# Reading a Nanobody's Interface with RSPRY1

An arginine stands out in this site on human RSPRY1, meeting two loops of the starting nanobody through both packing and hydrogen bonds.

Target sequence: LFLKEGRQLTYEKVNLSSIRAMLNSNDVSEYLKISPHGLEARCDASSFESVRCTFCVDAGVWYYEVTVVTSGVMQIGWATRDSKFLNHEGYGIGDDEYSCAYDGCRQLIWYNARSKPHIHPCWKEGDTVGFLLDLNEKQMIFFLNGNQLPPEKQVFSSTVSGFFAAASFMSYQQCEFNFGAKPF

Starting nanobody: QVQLQESGGGLVQPGSSLRLSCAASGFTFSNYAMHWVRQAPGKGPEWVSSISDSGGSTNYATSVKGRFSISRDNPSKTLYLQMNSLRPEDSAVYYCARVEYDYYGPSWAFDYRGQGTQVTVSS

This is the structural model for those sequences.
């Protein structure tokens, strides 16, 4: 349960037995399918579908991973409660000042409805994408198969409530979340 | 001023091959990842394939993986899609696309500048 970039990051494992760590079927756009275990999502609609997870974090250092099941357009990262699902207008996570997202298909980081390139190659089916939120240093770090990008800090310039893991899916895209039930 | 012009479509039988080309101008082609997107009548856009700015990394929609091959030639500012073993469900207008950096707007979008090229697969 440690992240390593030549060293272990220290984090406290929170007991989530009273709060199931999964995708939130009550905080999801209309046409996103969520698996019975709550850890896998798939869009089969022609719209851009979004979801937040069940837990909100406001202190410490947090980490989750995603397995790329399909290698198409998905935007995955962190969003506050203030981030809106404007999915009928084509807006997803990363399209406001309250969220930041990694796009491994188009090789972009999305923040405030603006994109910038990143240096990771296109993600492929089976790849592991890592998502670190450091609320002590106020930074987000994205990983592809253990290789990190430079930290993202701009999302912290807003007055923030806590963050949720979040994702948006273009048609036919699917991924599986690991919030710590499996070893990283 | 940004222009993307697609060509190479046509009417073919199932199992045939086509090679699409996209001529780009009005921007620094080698600075952008490029994409193929297709749209069948009455359907929304469907992402097909992407290639990194250098051409060193590619990916494909599950429905075309193993049949389609994306490539680019940065000196000639040209993007290609080799389509093999074509099926009727591949029939669509094919567009080459980019995402403009520092683009403000919906992220469920590609920047299309051409009219696309029609691919029709029927017996």
């Amino acid at each position: 349960l440690f992240l390593k970039e030549g060293r272990q990051l220290t984090y406290e494992k929170v007991n989530l037995s009273s709060i199931r760590a999964m995708l939130n079927s009550n905080d999801v756009s209309e046409y996103l399918k969520i698996s019975p275990h709550g850890l896998e999502a798939r869009c089969d609609a022609s719209s851009f579908e979004s979801v937040r997870c069940t837990f909100c974090v406001d202190a410490g250092v947090w980490y989750y991973e995603v397995t790329v099941v399909t290698s198409g357009v998905m935007q995955i990262g962190w969003a506050t409660r203030d981030s809106k699902f404007l999915n009928h207008e084509g807006y997803g996570i990363g399209d406001d000042e309250y969220s930041c997202a990694y796009d491994g298909c188009r090789q972009l980081i999305w923040y405030n409805a603006r994109s910038k390139p990143h240096i990771h190659p296109c993600w492929k089916e089976g790849d592991t994408v890592g998502f670190l939120l450091d609320l002590n240093e106020k930074q987000m770090i994205f990983f592809l198969n253990g290789n990190q990008l430079p930290p993202e800090k701009q999302v912290f310039s807003s007055t923030v409530s806590g963050f949720f893991a979040a994702a948006s899916f273009m048609s036919y895209q699917q991924c599986e979340f690991n919030f710590g039930a499996k070893p990283f | 001023q940004v222009q993307l012009q697609e060509s190479g479509g046509g009417l073919v039988q199932p199992g045939s091959s086509l090679r699409l080309s996209c001529a780009a101008s009005g921007f620094t082609f080698s600075n952008y990842a490029m994409h193929w997107v297709r749209q069948a009548p009455g359907k929304g856009p469907e992402w097909v394939s992407s290639i990194s700015d250098s051409g060193g990394s590619t990916n494909y929609a599950t429905s075309v993986k193993g049949r389609f091959s994306i490539s680019r030639d940065n000196p000639s500012k040209t993007l290609y899609l080799q389509m093999n073993s074509l099926r009727p469900e591949d029939s669509a207008v094919y567009y080459c696309a980019r995402v403009e950096y520092d683009y403000y707007g919906p992220s469920w979008a590609f920047d299309y500048r051409g009219q696309g090229t029609q691919v029709t697969v029927s017996s």

All structures and binding effects here are computed predictions, not laboratory measurements. Numbering runs sequentially along each chain, without an antibody scheme. Every substitution is in the nanobody, and each step is made on, and compared with, the best design so far.

## 1. Y101D + D102T

In CDR3, Y101 rests against target L108 and P117, while D102 forms a salt bridge with target R114 and a backbone hydrogen bond with S115. What happens when both change?

Result: The pair is predicted to be deleterious and is dropped. D101 only grazes the target, and T102 makes no lasting contact. Lost hydrophobic packing, lost charge pairing or both could be responsible.

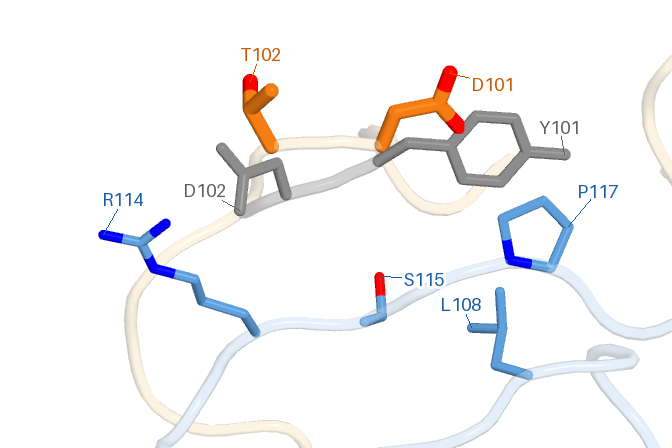
Y101D + D102T, with old side chains gray, new ones orange, and target L108, R114, S115 and P117 blue. In every panel, a dashed line is a polar contact in that particular model; only those that persist from model to model count as bonds in the text.

## 2. N31S + A33T + D53W + T62P

N31 and D53 have no steady partners, A33 in CDR1 brushes target R106 and Q107, and framework T62 hydrogen-bonds to target E125. How does replacing all four fare?

Result: The set is predicted to be beneficial and is carried forward. T33 hydrogen-bonds to target Q107, P62 trades the E125 bond for packing against target T70, and S31 and W53 remain unengaged. No single substitution can take the credit.

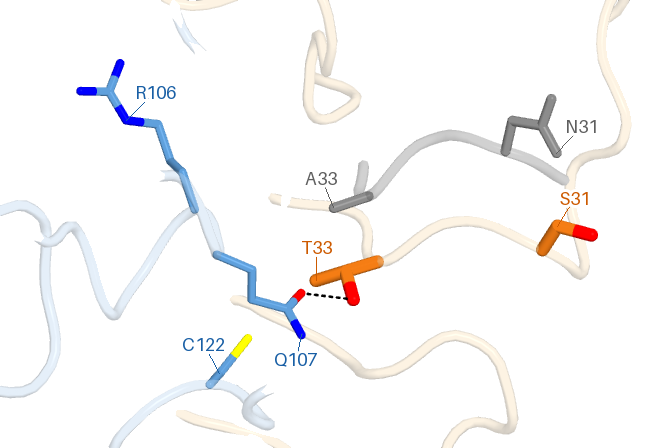
A33T and N31S, with target R106, Q107 and C122.

## 3. G56D + Y103S + A109E

G56 in CDR2 has no steady contact. In CDR3, Y103 lies against target W110 and bonds through its backbone to S115, while A109's backbone bonds to target R106. What do two acids and a serine do?

Result: The predicted effect is neutral, so none is kept. S103 exchanges ring packing for another hydrogen bond to target S115, perhaps an even trade. D56 finds no partner, and E109 keeps the backbone bond without forming a salt bridge.

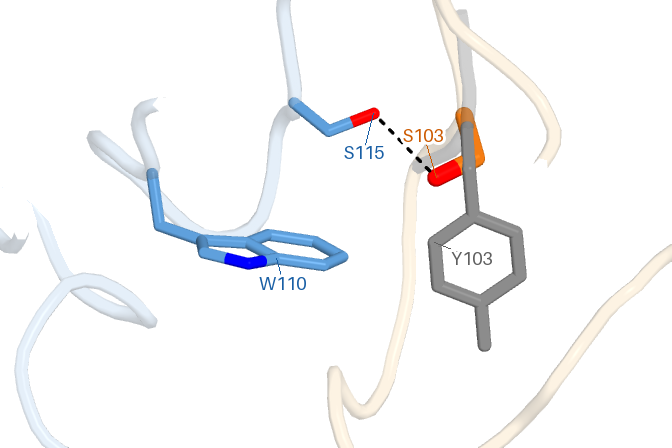
Y103S, with target W110 and S115.

## 4. W53D + G56D + Y103T

W53 and G56 in CDR2 are unengaged, while Y103 touches target W110 and S115. What if two aspartates and a threonine replace them?

Result: This is also predicted to be neutral and is set aside. T103 only skims target A113 and R114. New hydrogen bonds, from D53's backbone to target Q107 and from nanobody T33 to target R106, may offset the lost contacts.

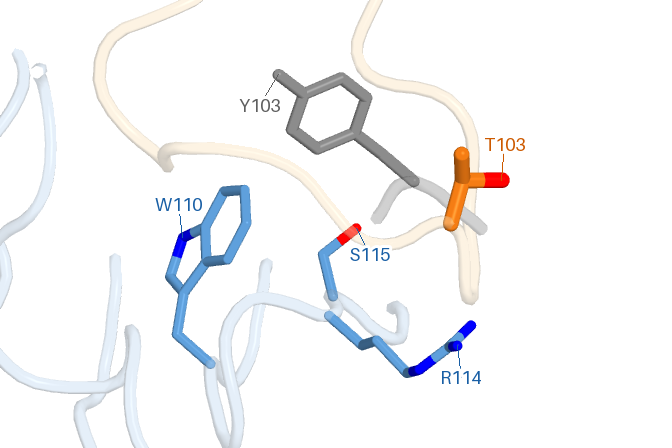
Y103T, with target W110, R114 and S115.

## 5. D102T + Y104L

D102 pairs with target R114, and its CDR3 neighbor Y104 leans on target A113 and R114. Does removing the charge and the ring matter?

Result: The change is predicted to be neutral and is not adopted. The salt bridge disappears, but L104 still packs against target R114. New backbone hydrogen bonds elsewhere may compensate.

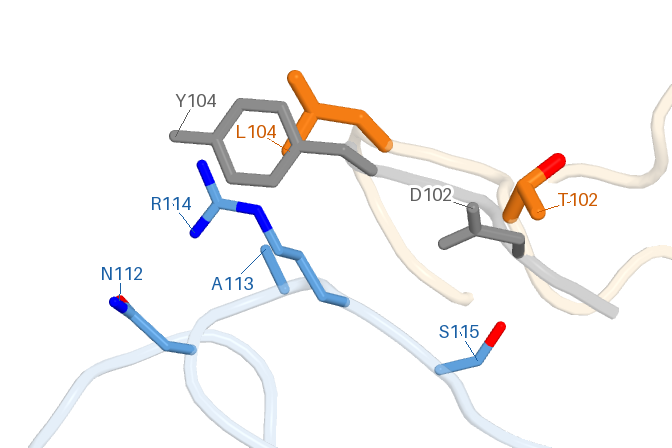
D102T + Y104L, with target N112, A113, R114 and S115.

## 6. N59Q + W108Y

N59 in CDR2 touches target S71. W108 in CDR3 nestles among target S47, F48, G90 and M170, bonding backbone to backbone with G90. How do two chemically similar replacements fare?

Result: They are predicted to be strongly deleterious and are rejected. The nanobody can no longer be placed reliably, so its new contacts are unknown. Tyrosine may be too small to fill tryptophan's place, though N59Q could also contribute.

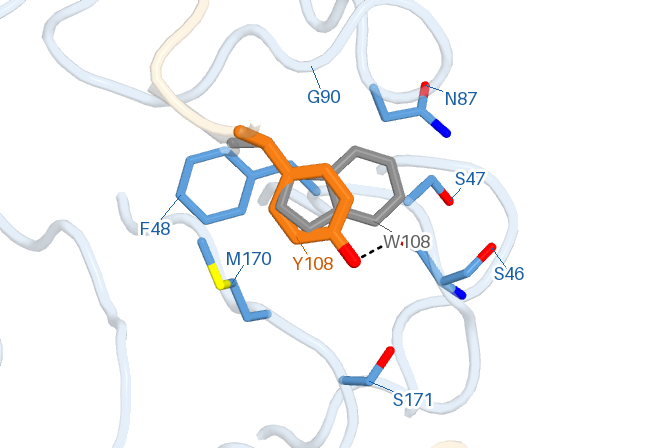
W108Y, with target residues including S47, F48, G90 and M170.

## 7. W53D + G56D

Neither W53 nor G56 holds the target steadily. What do the two aspartates do on their own?

Result: The prediction is neutral, and the best design so far stands. Neither acid finds a partner, which probably explains the indifference.

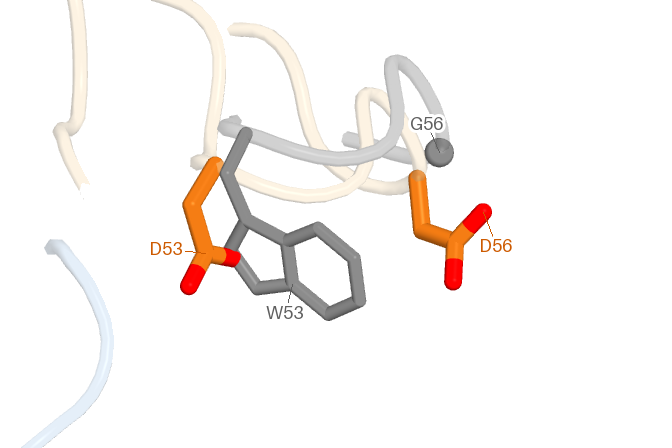
W53D + G56D, with no target residue near enough to draw.

## 8. G56D + Y103T

G56 is unengaged, and Y103 still meets target W110 and S115. What happens if they change while W53 stays?

Result: This pair is predicted to be beneficial and is kept. D56 has no steady partner and T103 only skims target A113 and R114, so their own contacts do not explain the gain. However, nanobody W53 now packs against target Q107, P117 and I119. Step 4 differs only by W53D, suggesting that the large ring helps in this setting.

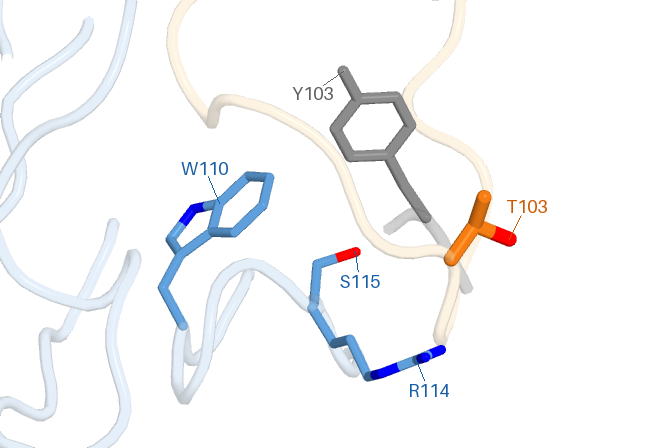
Y103T, with target W110, R114 and S115.

## 9. W53D + P62T + A109Y

W53 covers target Q107, P117 and I119. P62 brushes target T70, Y172 and Q173, and A109 brushes target R106. What follows from changing all three?

Result: The combination is predicted to be neutral and is left behind. All three new residues touch the target only lightly. Hydrogen bonds gained elsewhere, including one from nanobody Y104 to target Y91, may balance the lost packing.

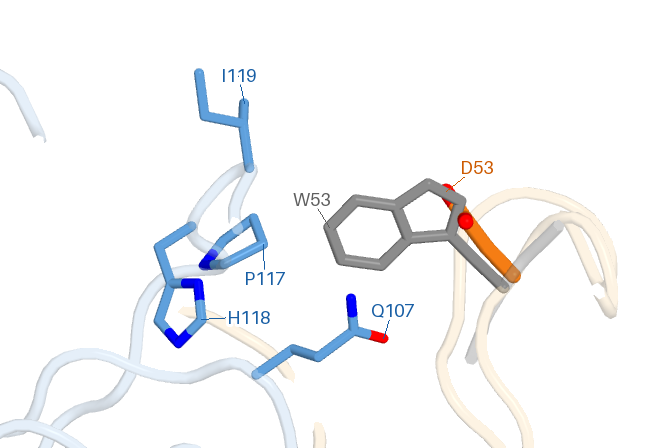
W53D, with target Q107, P117, H118 and I119.

## 10. W53D + A109E

W53 lies on that same patch, and A109 sits at the edge of target R106. What if both become acidic?

Result: The pair is predicted to be deleterious and is discarded. D53 loses the patch, E109 again forms no salt bridge, and nanobody T33 and V99 lose contacts with target R106. This time, little seems to make up for the losses.

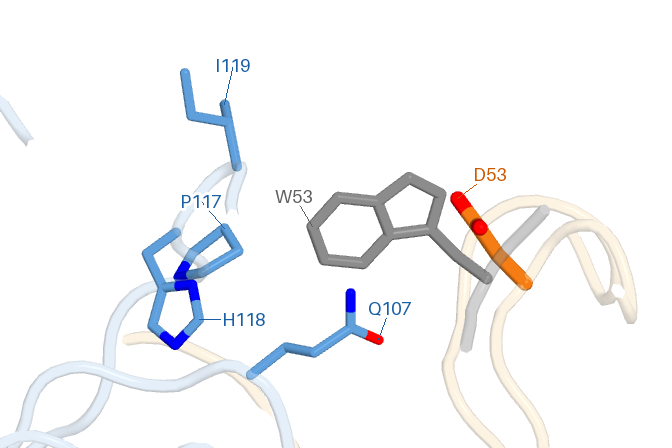
W53D, with target Q107, P117, H118 and I119.

## 11. T33A

T33 packs against target R106 and hydrogen-bonds to its backbone and to target Q107. How much do these contacts count?

Result: The substitution is predicted to be neutral and is not retained. A33 only grazes both residues, but nanobody W53 picks up a hydrogen bond to target Q107. Threonine's contacts appear replaceable.

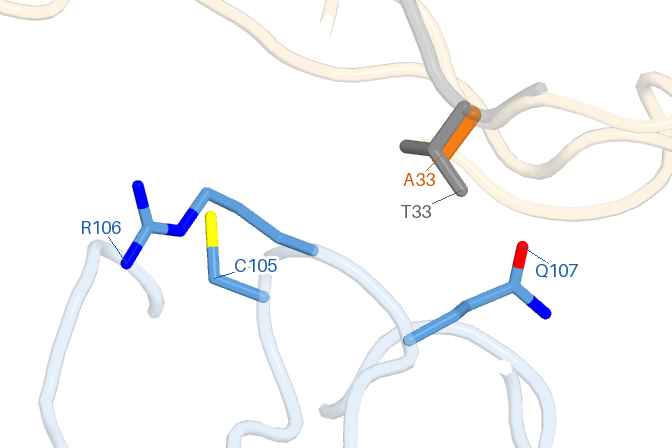
T33A, with target C105, R106 and Q107.

## 12. T33A + P62T + Y104R

T33 holds target R106 and Q107, P62 brushes target T70, Y172 and Q173, and Y104 rests on target A113 and R114. How do two reversions and a positive charge fare?

Result: The set is predicted to be slightly beneficial and is carried forward. A33 and T62 make only light contact. R104 packs against target R114 and hydrogen-bonds to the side chain and backbone of target N112. Those bonds may offset repulsion between the two arginines.

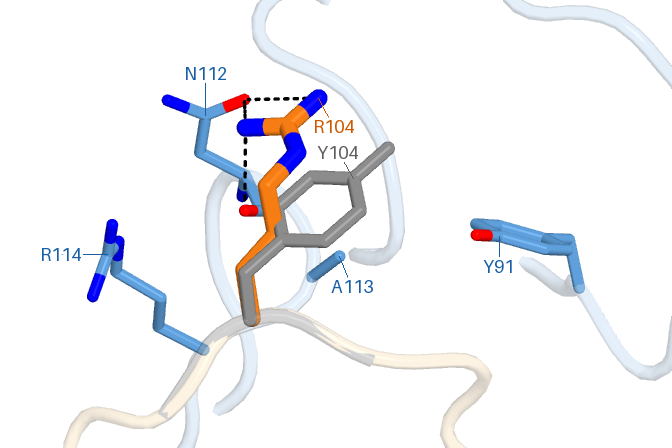
Y104R, with target Y91, N112, A113 and R114.

## 13. A33T + T62P

A33 lightly touches target R106 and Q107, as T62 does target T70 and E125. What if threonine and proline return while R104 stays?

Result: The pair is predicted to be slightly deleterious and is dropped. T33 regains its bonds, but P62 has no steady contact, and framework E46 and W47 lose packing against target Y172 and S71, respectively. The reversions in step 12 therefore probably contributed to its gain.

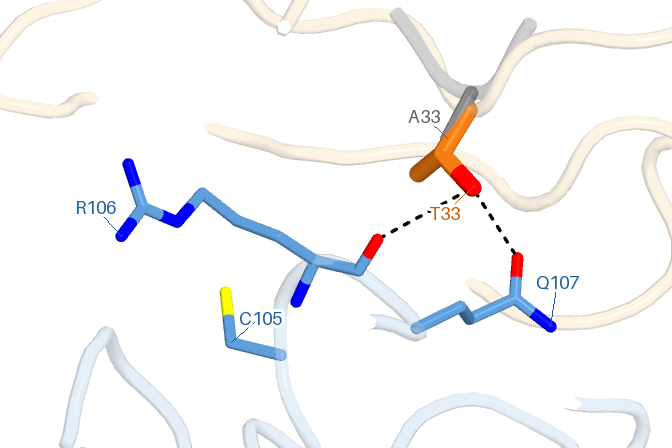
A33T, with target C105, R106 and Q107.

## 14. A33T + T62P + R104H

A33 and T62 make those same light contacts, while R104 engages target N112 and R114. What does adding histidine to the previous pair do?

Result: The trio is predicted to be deleterious and is rejected. T33 bonds as before, P62 touches lightly, and H104 packs against target A113 and R114 without bonding to N112. The setback exceeds that of step 13, suggesting that arginine's reach and hydrogen bonds matter.

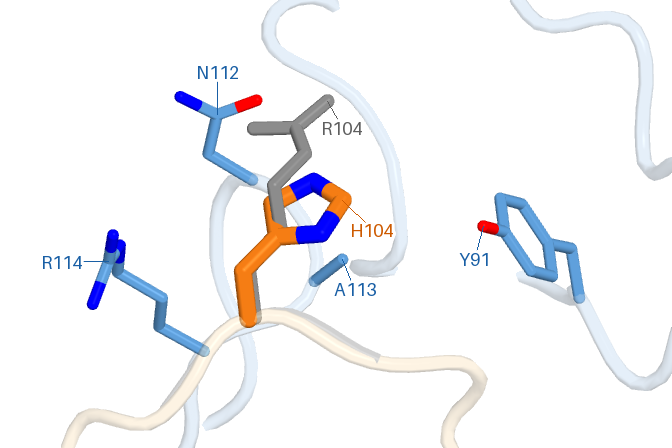
R104H, with target Y91, N112, A113 and R114.

## The final design and what the target favors

The overall best comes from step 12. It carries N31S + D53W + G56D + Y103T + Y104R and is predicted to be far better than the start, with a confidently modelled interface.

Final nanobody: QVQLQESGGGLVQPGSSLRLSCAASGFTFSSYAMHWVRQAPGKGPEWVSSISWSGDSTNYATSVKGRFSISRDNPSKTLYLQMNSLRPEDSAVYYCARVEYDTRGPSWAFDYRGQGTQVTVSS

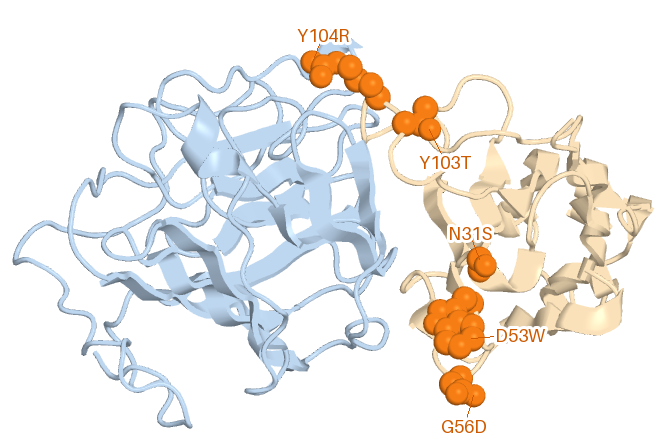
The final complex, with the target pale blue, the nanobody pale orange and side chains that differ from the start as orange spheres.

CDR3 carries much of the modelled interface. Its V99 and F110, with H35 of CDR1, pack around target R106, and its S107 hydrogen-bonds to target Q75 and D95. Framework W47 adds packing, and K65 pairs with target E125. None of these nanobody positions was varied.

The predictions favor tryptophan at 108 against target F48 and M170, and tyrosine at 101 against target L108 and P117, though neither was changed alone. They prefer arginine to histidine at 104, and lean toward alanine at 33 with threonine at 62. Tryptophan at 53 is favored alongside D56 and T103, though it has no steady contact in the final design, and the salt bridge from 102 appears negotiable. They discourage Y101D + D102T, W53D + A109E and especially N59Q + W108Y, and give no reason to add an acid merely because a target arginine is nearby.